The target is subunit 7 of biogenesis of lysosome-related organelles complex 1, from jawed vertebrates: MAAAAATTTTTSTTTTAVPSGPASPAGPAARDLFAEGLLEFLRPAVRQLDTHVHAVRESQVELREHIDSLATELCRINEDQKVALDLDPYVKKLLNARRRVVLVNNILQNAQERLRRLSHGIAKETARRKAMLESGGSYPQGSPSK

The starting design is a 71-residue minibinder: NIFDYQMDIEEELEEILRRLEKAVAEEMKNGDDGEELEKRKRKVKKVKKLTKAVAKKTKKAEKLLKSIESV

Structure prediction before any mutation:
Amino acid sequence: MAAAAATTTTTSTTTTAVPSGPASPAGPAARDLFAEGLLEFLRPAVRQLDTHVHAVRESQVELREHIDSLATELCRINEDQKVALDLDPYVKKLLNARRRVVLVNNILQNAQERLRRLSHGIAKETARRKAMLESGGSYPQGSPSK
Amino acid sequence: NIFDYQMDIEEELEEILRRLEKAVAEEMKNGDDGEELEKRKRKVKKVKKLTKAVAKKTKKAEKLLKSIESV
Repeated sequence: MAAAAATTTTTSTTTTAVPSGPASPAGPAARDLFAEGLLEFLRPAVRQLDTHVHAVRESQVELREHIDSLATELCRINEDQKVALDLDPYVKKLLNARRRVVLVNNILQNAQERLRRLSHGIAKETARRKAMLESGGSYPQGSPSK
Repeated sequence: NIFDYQMDIEEELEEILRRLEKAVAEEMKNGDDGEELEKRKRKVKKVKKLTKAVAKKTKKAEKLLKSIESV
């Protein structure tokens, strides 16, 4: 959703100060405004998602740590000569669950790296479009040397 | 799907914890004497505490992962 649809009335009602008649409404300028609105919407959404993914990753680390504590205690009990209960099957299952928790964290790390690349790309495209607006559309447009 | 994968981990951990508690309860039925019974009770109590901590962190991880769907 671009704010352009929700702000149509605001941009339309105030366009008396902006020359709106001669330009083709569906032309390149309209697509540039839509793309800019989309980029402004995506930036905070990507940042918010990255924050949530990070919180989930921290929760997976905490879970792994508590699984380790339980497994360690079961191993200590299992080594005690006075204990008849065999805990080794439970330790093996806990360590398997631990591996799966580590896998979830690795998948989330990959997702965070992708989000960071997306955030960087959004920032680059935003800066490129801002530079184009400030230069009035003059060439060169591929490489802002400053 | 990572949500399904996390639910599978939770189910597995809950089953491990359930079986561990059952195994502990069966050891209590053996009717060991005096000092050995007290040592075993302390070990059982510590295992139950750690088991509850694992269950709590599992639920926290699930809740946080589900909150991503609402973002």

Its two helices lie along a mostly helical stretch of the target. Helix 1 runs past target residues L108 to L85, while helix 2 follows D80 back toward Q48. All structures and binding outcomes here are computer predictions, not measurements.

Each step mutates the reference, the best design so far. Mutated residues always belong to the binder, and the residues they contact belong to the target.

The first step pairs D8E with I16F on helix 1. D8 only grazes R100, while I16 rests against K93 and L94. The pair is likely to be highly detrimental to binding. No reliable pose emerges. A phenyl ring may be too bulky for the space isoleucine fills, though the two effects cannot be separated.

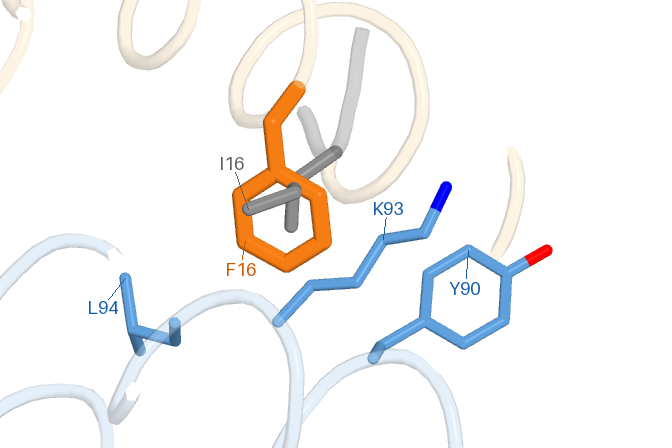
I16F near target Y90, K93 and L94, with the old side chain gray, the new one orange and target residues blue. In every panel, a dashed line is a polar contact in that particular model; the text follows the consensus of the predictions, so the two can differ.

Next come L20N and V24G, further along helix 1. L20 sits against L74 and Y90, and V24 brushes L85. Once they are introduced, the design becomes a much weaker predicted binder, and the model cannot place it with confidence. Asparagine brings a polar amide to a greasy patch and glycine tends to loosen helices, so either could be responsible.

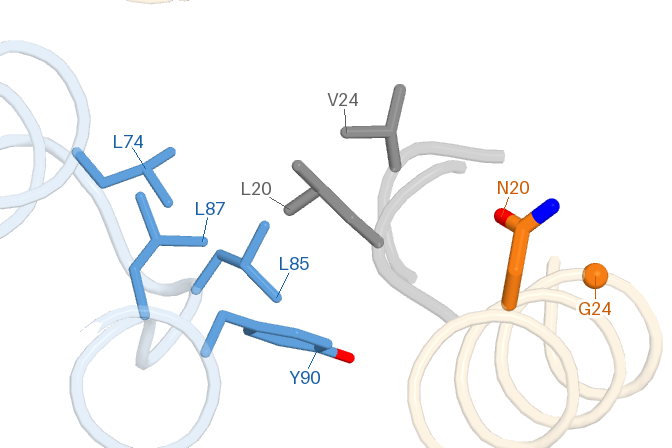
L20N and V24G laid onto the earlier pose, with target L74, L85, L87 and Y90.

L50V shortens a helix 2 side chain that contacts S69, L70 and E73. Here the mutation lowers predicted binding. The binder shifts, putting V50 against E62, L63 and H66, and the contacts of I9 with V101 and K43 with I77 disappear. Valine has less reach than leucine and suits a helix less well, which may explain the cost.

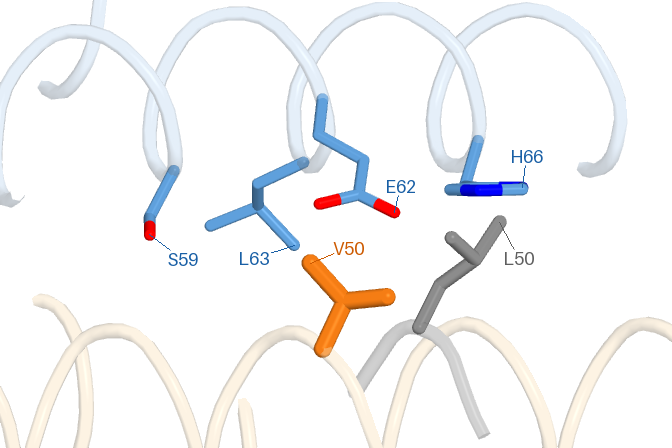
L50V with target S59, E62, L63 and H66, the old binder laid onto the new pose.

K43R alters a helix 2 lysine that leans on I77 and forms a salt bridge with D80. Per the model, it probably impairs recognition of the target. Arginine keeps both interactions, so the contacts do not explain the decline.

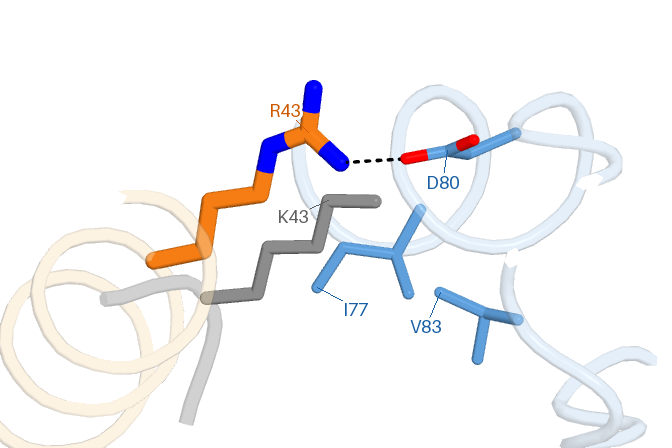
K43R with target I77, D80 and V83.

The following step combines L17F on helix 1, where leucine just reaches L70, with L64Q on helix 2, where leucine lies against V56. There is reason to expect that they make binding weaker. F17 still only skims L70, while Q64 contacts A55 and V56 and hydrogen-bonds to S59. Elsewhere, A23 leaves Y90. The new bond may not repay the loss of a hydrophobic side chain, or the larger ring may disturb the packing.

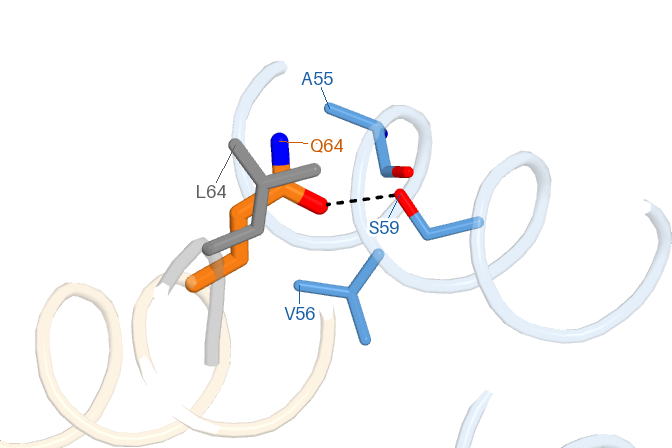
L64Q with target A55, V56 and S59.

I9A and K57Y arrive together. On helix 1, I9 contacts R100 and V101; on helix 2, K57 lies along L63 and H66 and pairs its charge with E62. Relative to the reference, the combination is likely detrimental to binding. A9 no longer reaches V101, and Y57 keeps the same neighbors without the salt bridge. Y5 also trades R100 and V104 for I7's counterpart region on the target, touching I107 instead. Lost packing and lost charge pairing are both plausible causes.

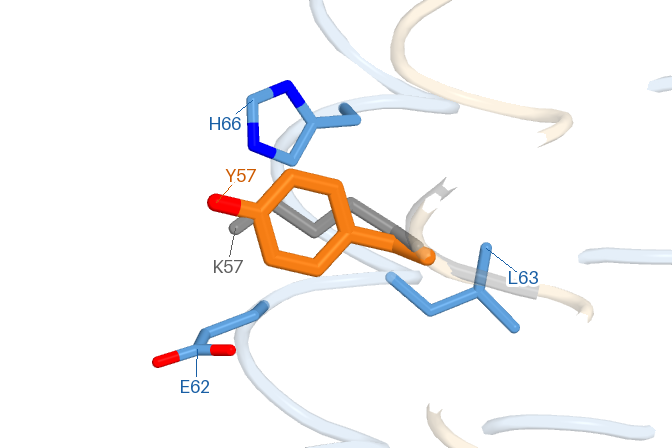
K57Y with target E62, L63 and H66.

R19Y and K46I each replace a positive charge. R19 on helix 1 lies against Y90, with a hydrogen bond involving the backbone, and is close to the similarly charged K93. K46 on helix 2 forms a salt bridge with E73, near R76. With both mutations in, the design becomes a weaker predicted binder. Y19 stays against Y90 without the hydrogen bond, and I46 has no stable partner. Giving up those polar interactions may outweigh any relief from repulsion.

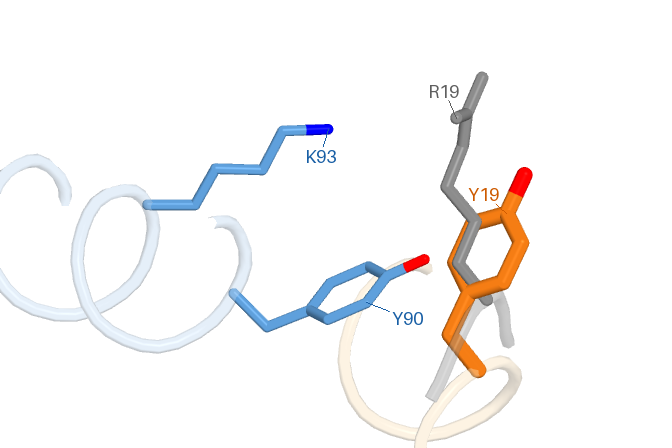
R19Y with target Y90 and K93.

V54A trims a helix 2 valine nestled among H66, I67 and L70. Here predicted binding holds about steady. The binder shifts, leaving A54 in faint contact with S59, while F3 finds L108 and Q6 settles against Q60. These new contacts may offset those that are lost.

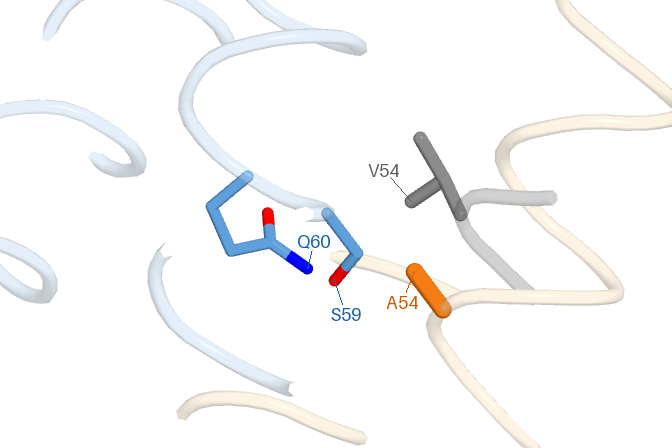
V54A with target S59 and Q60, the old binder laid onto the new pose.

E12K reverses the charge of a helix 1 glutamate that hydrogen-bonds to N96 and forms a salt bridge with R100. Per the model, it probably impairs recognition severely. No credible pose remains. The likely reason is electrostatic: with K93 and R100 nearby, lysine turns attraction into repulsion.

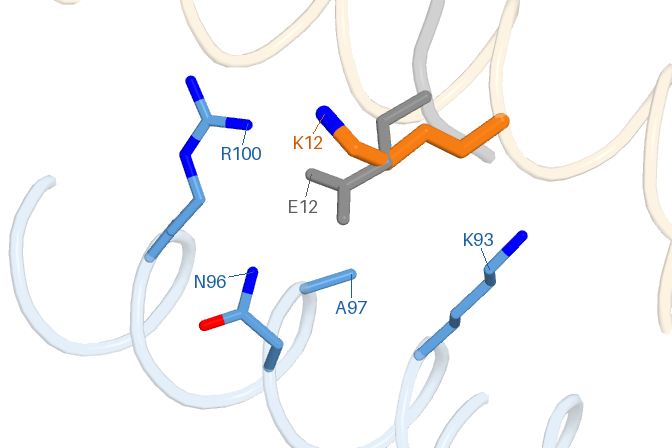
E12K laid onto the earlier pose, with target K93, N96, A97 and R100.

E12R changes the same partner of N96 and R100, alongside E27N, where glutamate rests on L85 late in helix 1. There is reason to expect far weaker binding. Again the model finds no convincing placement. The part played by E27N is unknown, but both variants at position 12 suggest that a positive charge is unwelcome opposite R100.

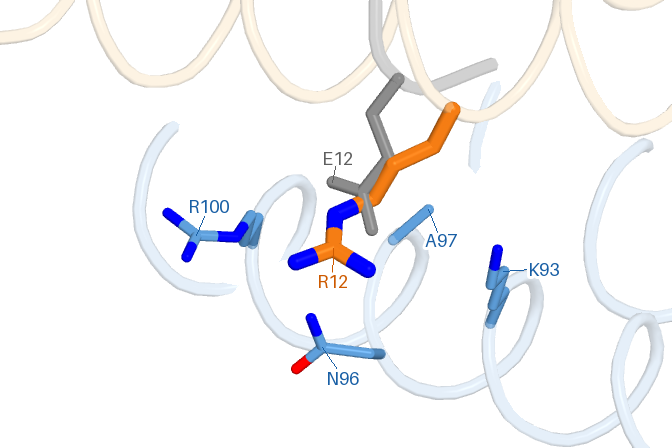
E12R with target K93, N96, A97 and R100.

D8T returns to the aspartate at the edge of R100. It is likely about neutral for binding. T8 sits more closely against R100, while Y5 loses its hydrogen bond to that arginine and E27 leaves L85. A negative charge appears dispensable at position 8.

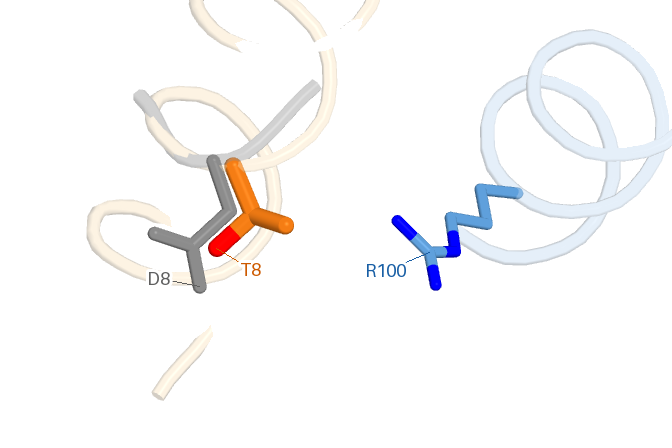
D8T with target R100.

E26K flips the charge of a helix 1 residue that has no lasting contact with the target. Once it is introduced, the design becomes a tighter predicted binder, and this variant is the new reference. K26 has no regular partner either, so the contacts offer no explanation. An effect on the binder's own helices or overall charge is possible.

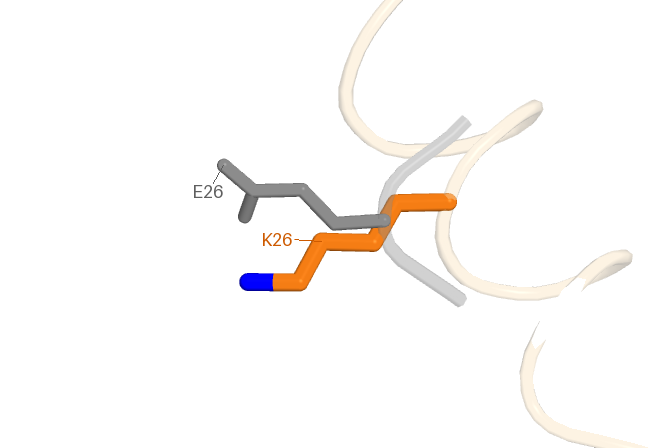
E26K, with no target residue close enough to be drawn.

L50V is now made with K26 in place, again changing the leucine that meets S69, L70 and E73. Here it lowers predicted binding. As before, the binder shifts and V50 lands on E62, L63 and H66. Binder E36 and K39 also end up near like charges, target E73 and R76 respectively. The repeat supports a preference for leucine over valine.

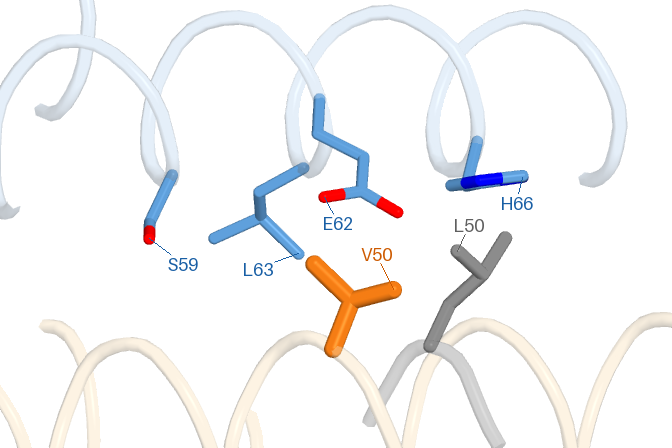
L50V with target S59, E62, L63 and H66, the old binder laid onto the new pose.

K60Q neutralizes a helix 2 lysine that forms a salt bridge with E62. Per the model, it probably impairs recognition. Q60 finds no consistent partner, and contacts rearrange along the helix, with K46 and L50 losing their packing against E73. The salt bridge may help hold this pose together.

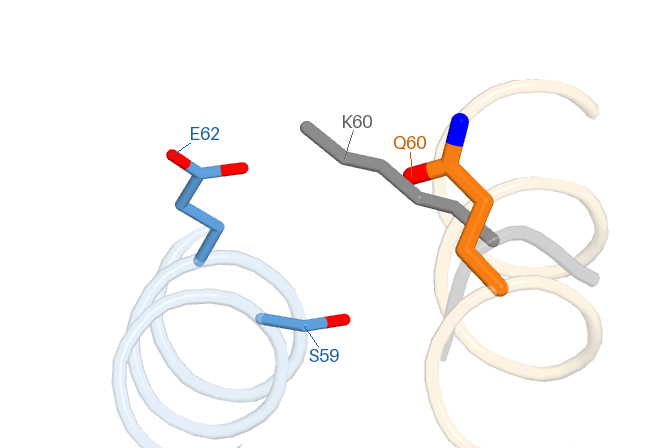
K60Q with target S59 and E62.

R19S shrinks the arginine whose only notable interaction in the current reference is its proximity to the positive K93. There is reason to expect binding that is neither stronger nor weaker, so the reference stays. S19 lightly touches Y90. Removing that repulsion apparently achieves little alone.

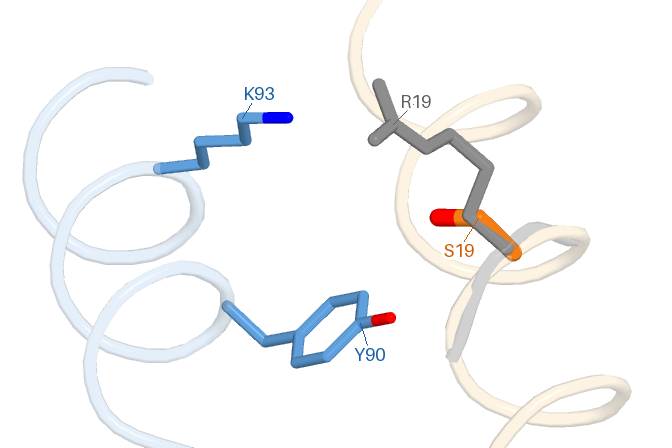
R19S with target Y90 and K93.

R19S, again replacing the arginine near K93, is then joined by R40A, at a helix 2 position with no persistent target contact. Relative to the reference, the pair is likely to be highly beneficial for binding, and both mutations are kept. The binder shifts: S19 hydrogen-bonds to Y90, A40 just reaches L70, E73, L74 and I77, and E36 comes to rest on I77 despite nearing the like-charged E73.

Since R19S alone is neutral, adding R40A makes the difference, though whether it needs S19 is untested. Alanine may let helix 2 settle against a largely hydrophobic patch that suits arginine poorly. Movement itself is no guarantee, as L50V and V54A also shift the pose.

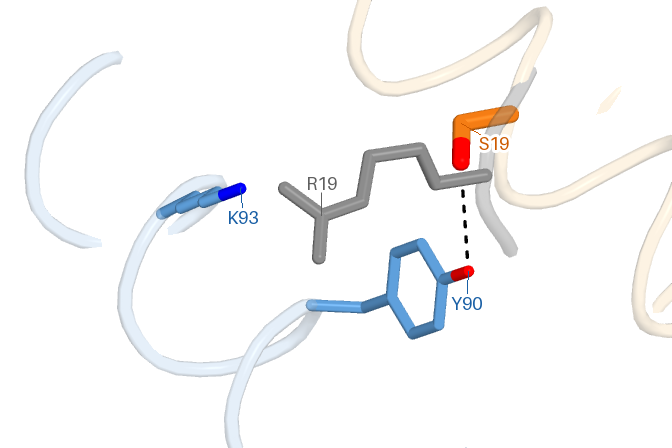
R19S with target Y90 and K93.

The best design overall carries R19S, E26K and R40A, and is predicted to bind far better than the start: NIFDYQMDIEEELEEILRSLEKAVAKEMKNGDDGEELEKAKRKVKKVKKLTKAVAKKTKKAEKLLKSIESV

In its confidently modelled interface, helix 2 has slid along the target. L50 now meets E62, L63 and H66, and the binder's tail reaches A45 and F41.

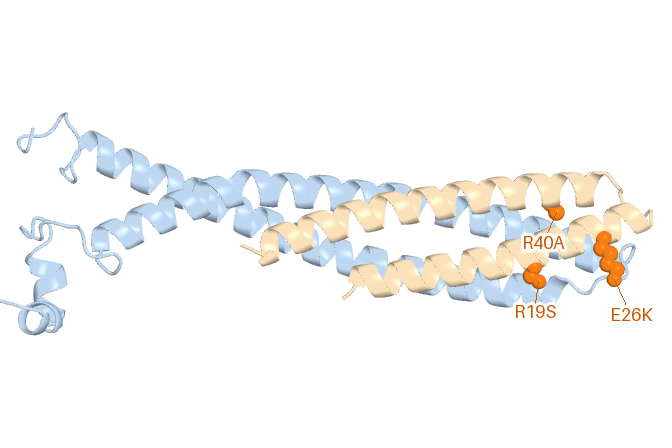
The final complex, with the target pale blue, the binder pale orange and the side chains that differ from the start as orange spheres.

For this target, the predictions favor a long hydrophobic face with a few well-placed polar groups. On helix 1, I2, I9, L13, I16 and L20 carry the packing, against target residues including L108, V101, A97, L94 and L74. On helix 2, V47, L50, V54, L64 and I68 cover the stretch from L70 back to A45. Most of these rest on modelled contacts or paired mutations, but single changes favor leucine over valine at 50 and tolerate alanine at 54.

The clearest polar preference is a negative charge at position 12, facing target R100. The predictions also favor a small alanine at 40 together with serine at 19, and lysine at 26. Lysine beats arginine at 43 and glutamine at 60, although both comparisons predate the final pose. Above all, they argue against a positive charge at 12, and they suggest caution with bulky rings at 16 and polar or helix-loosening residues at 20 and 24.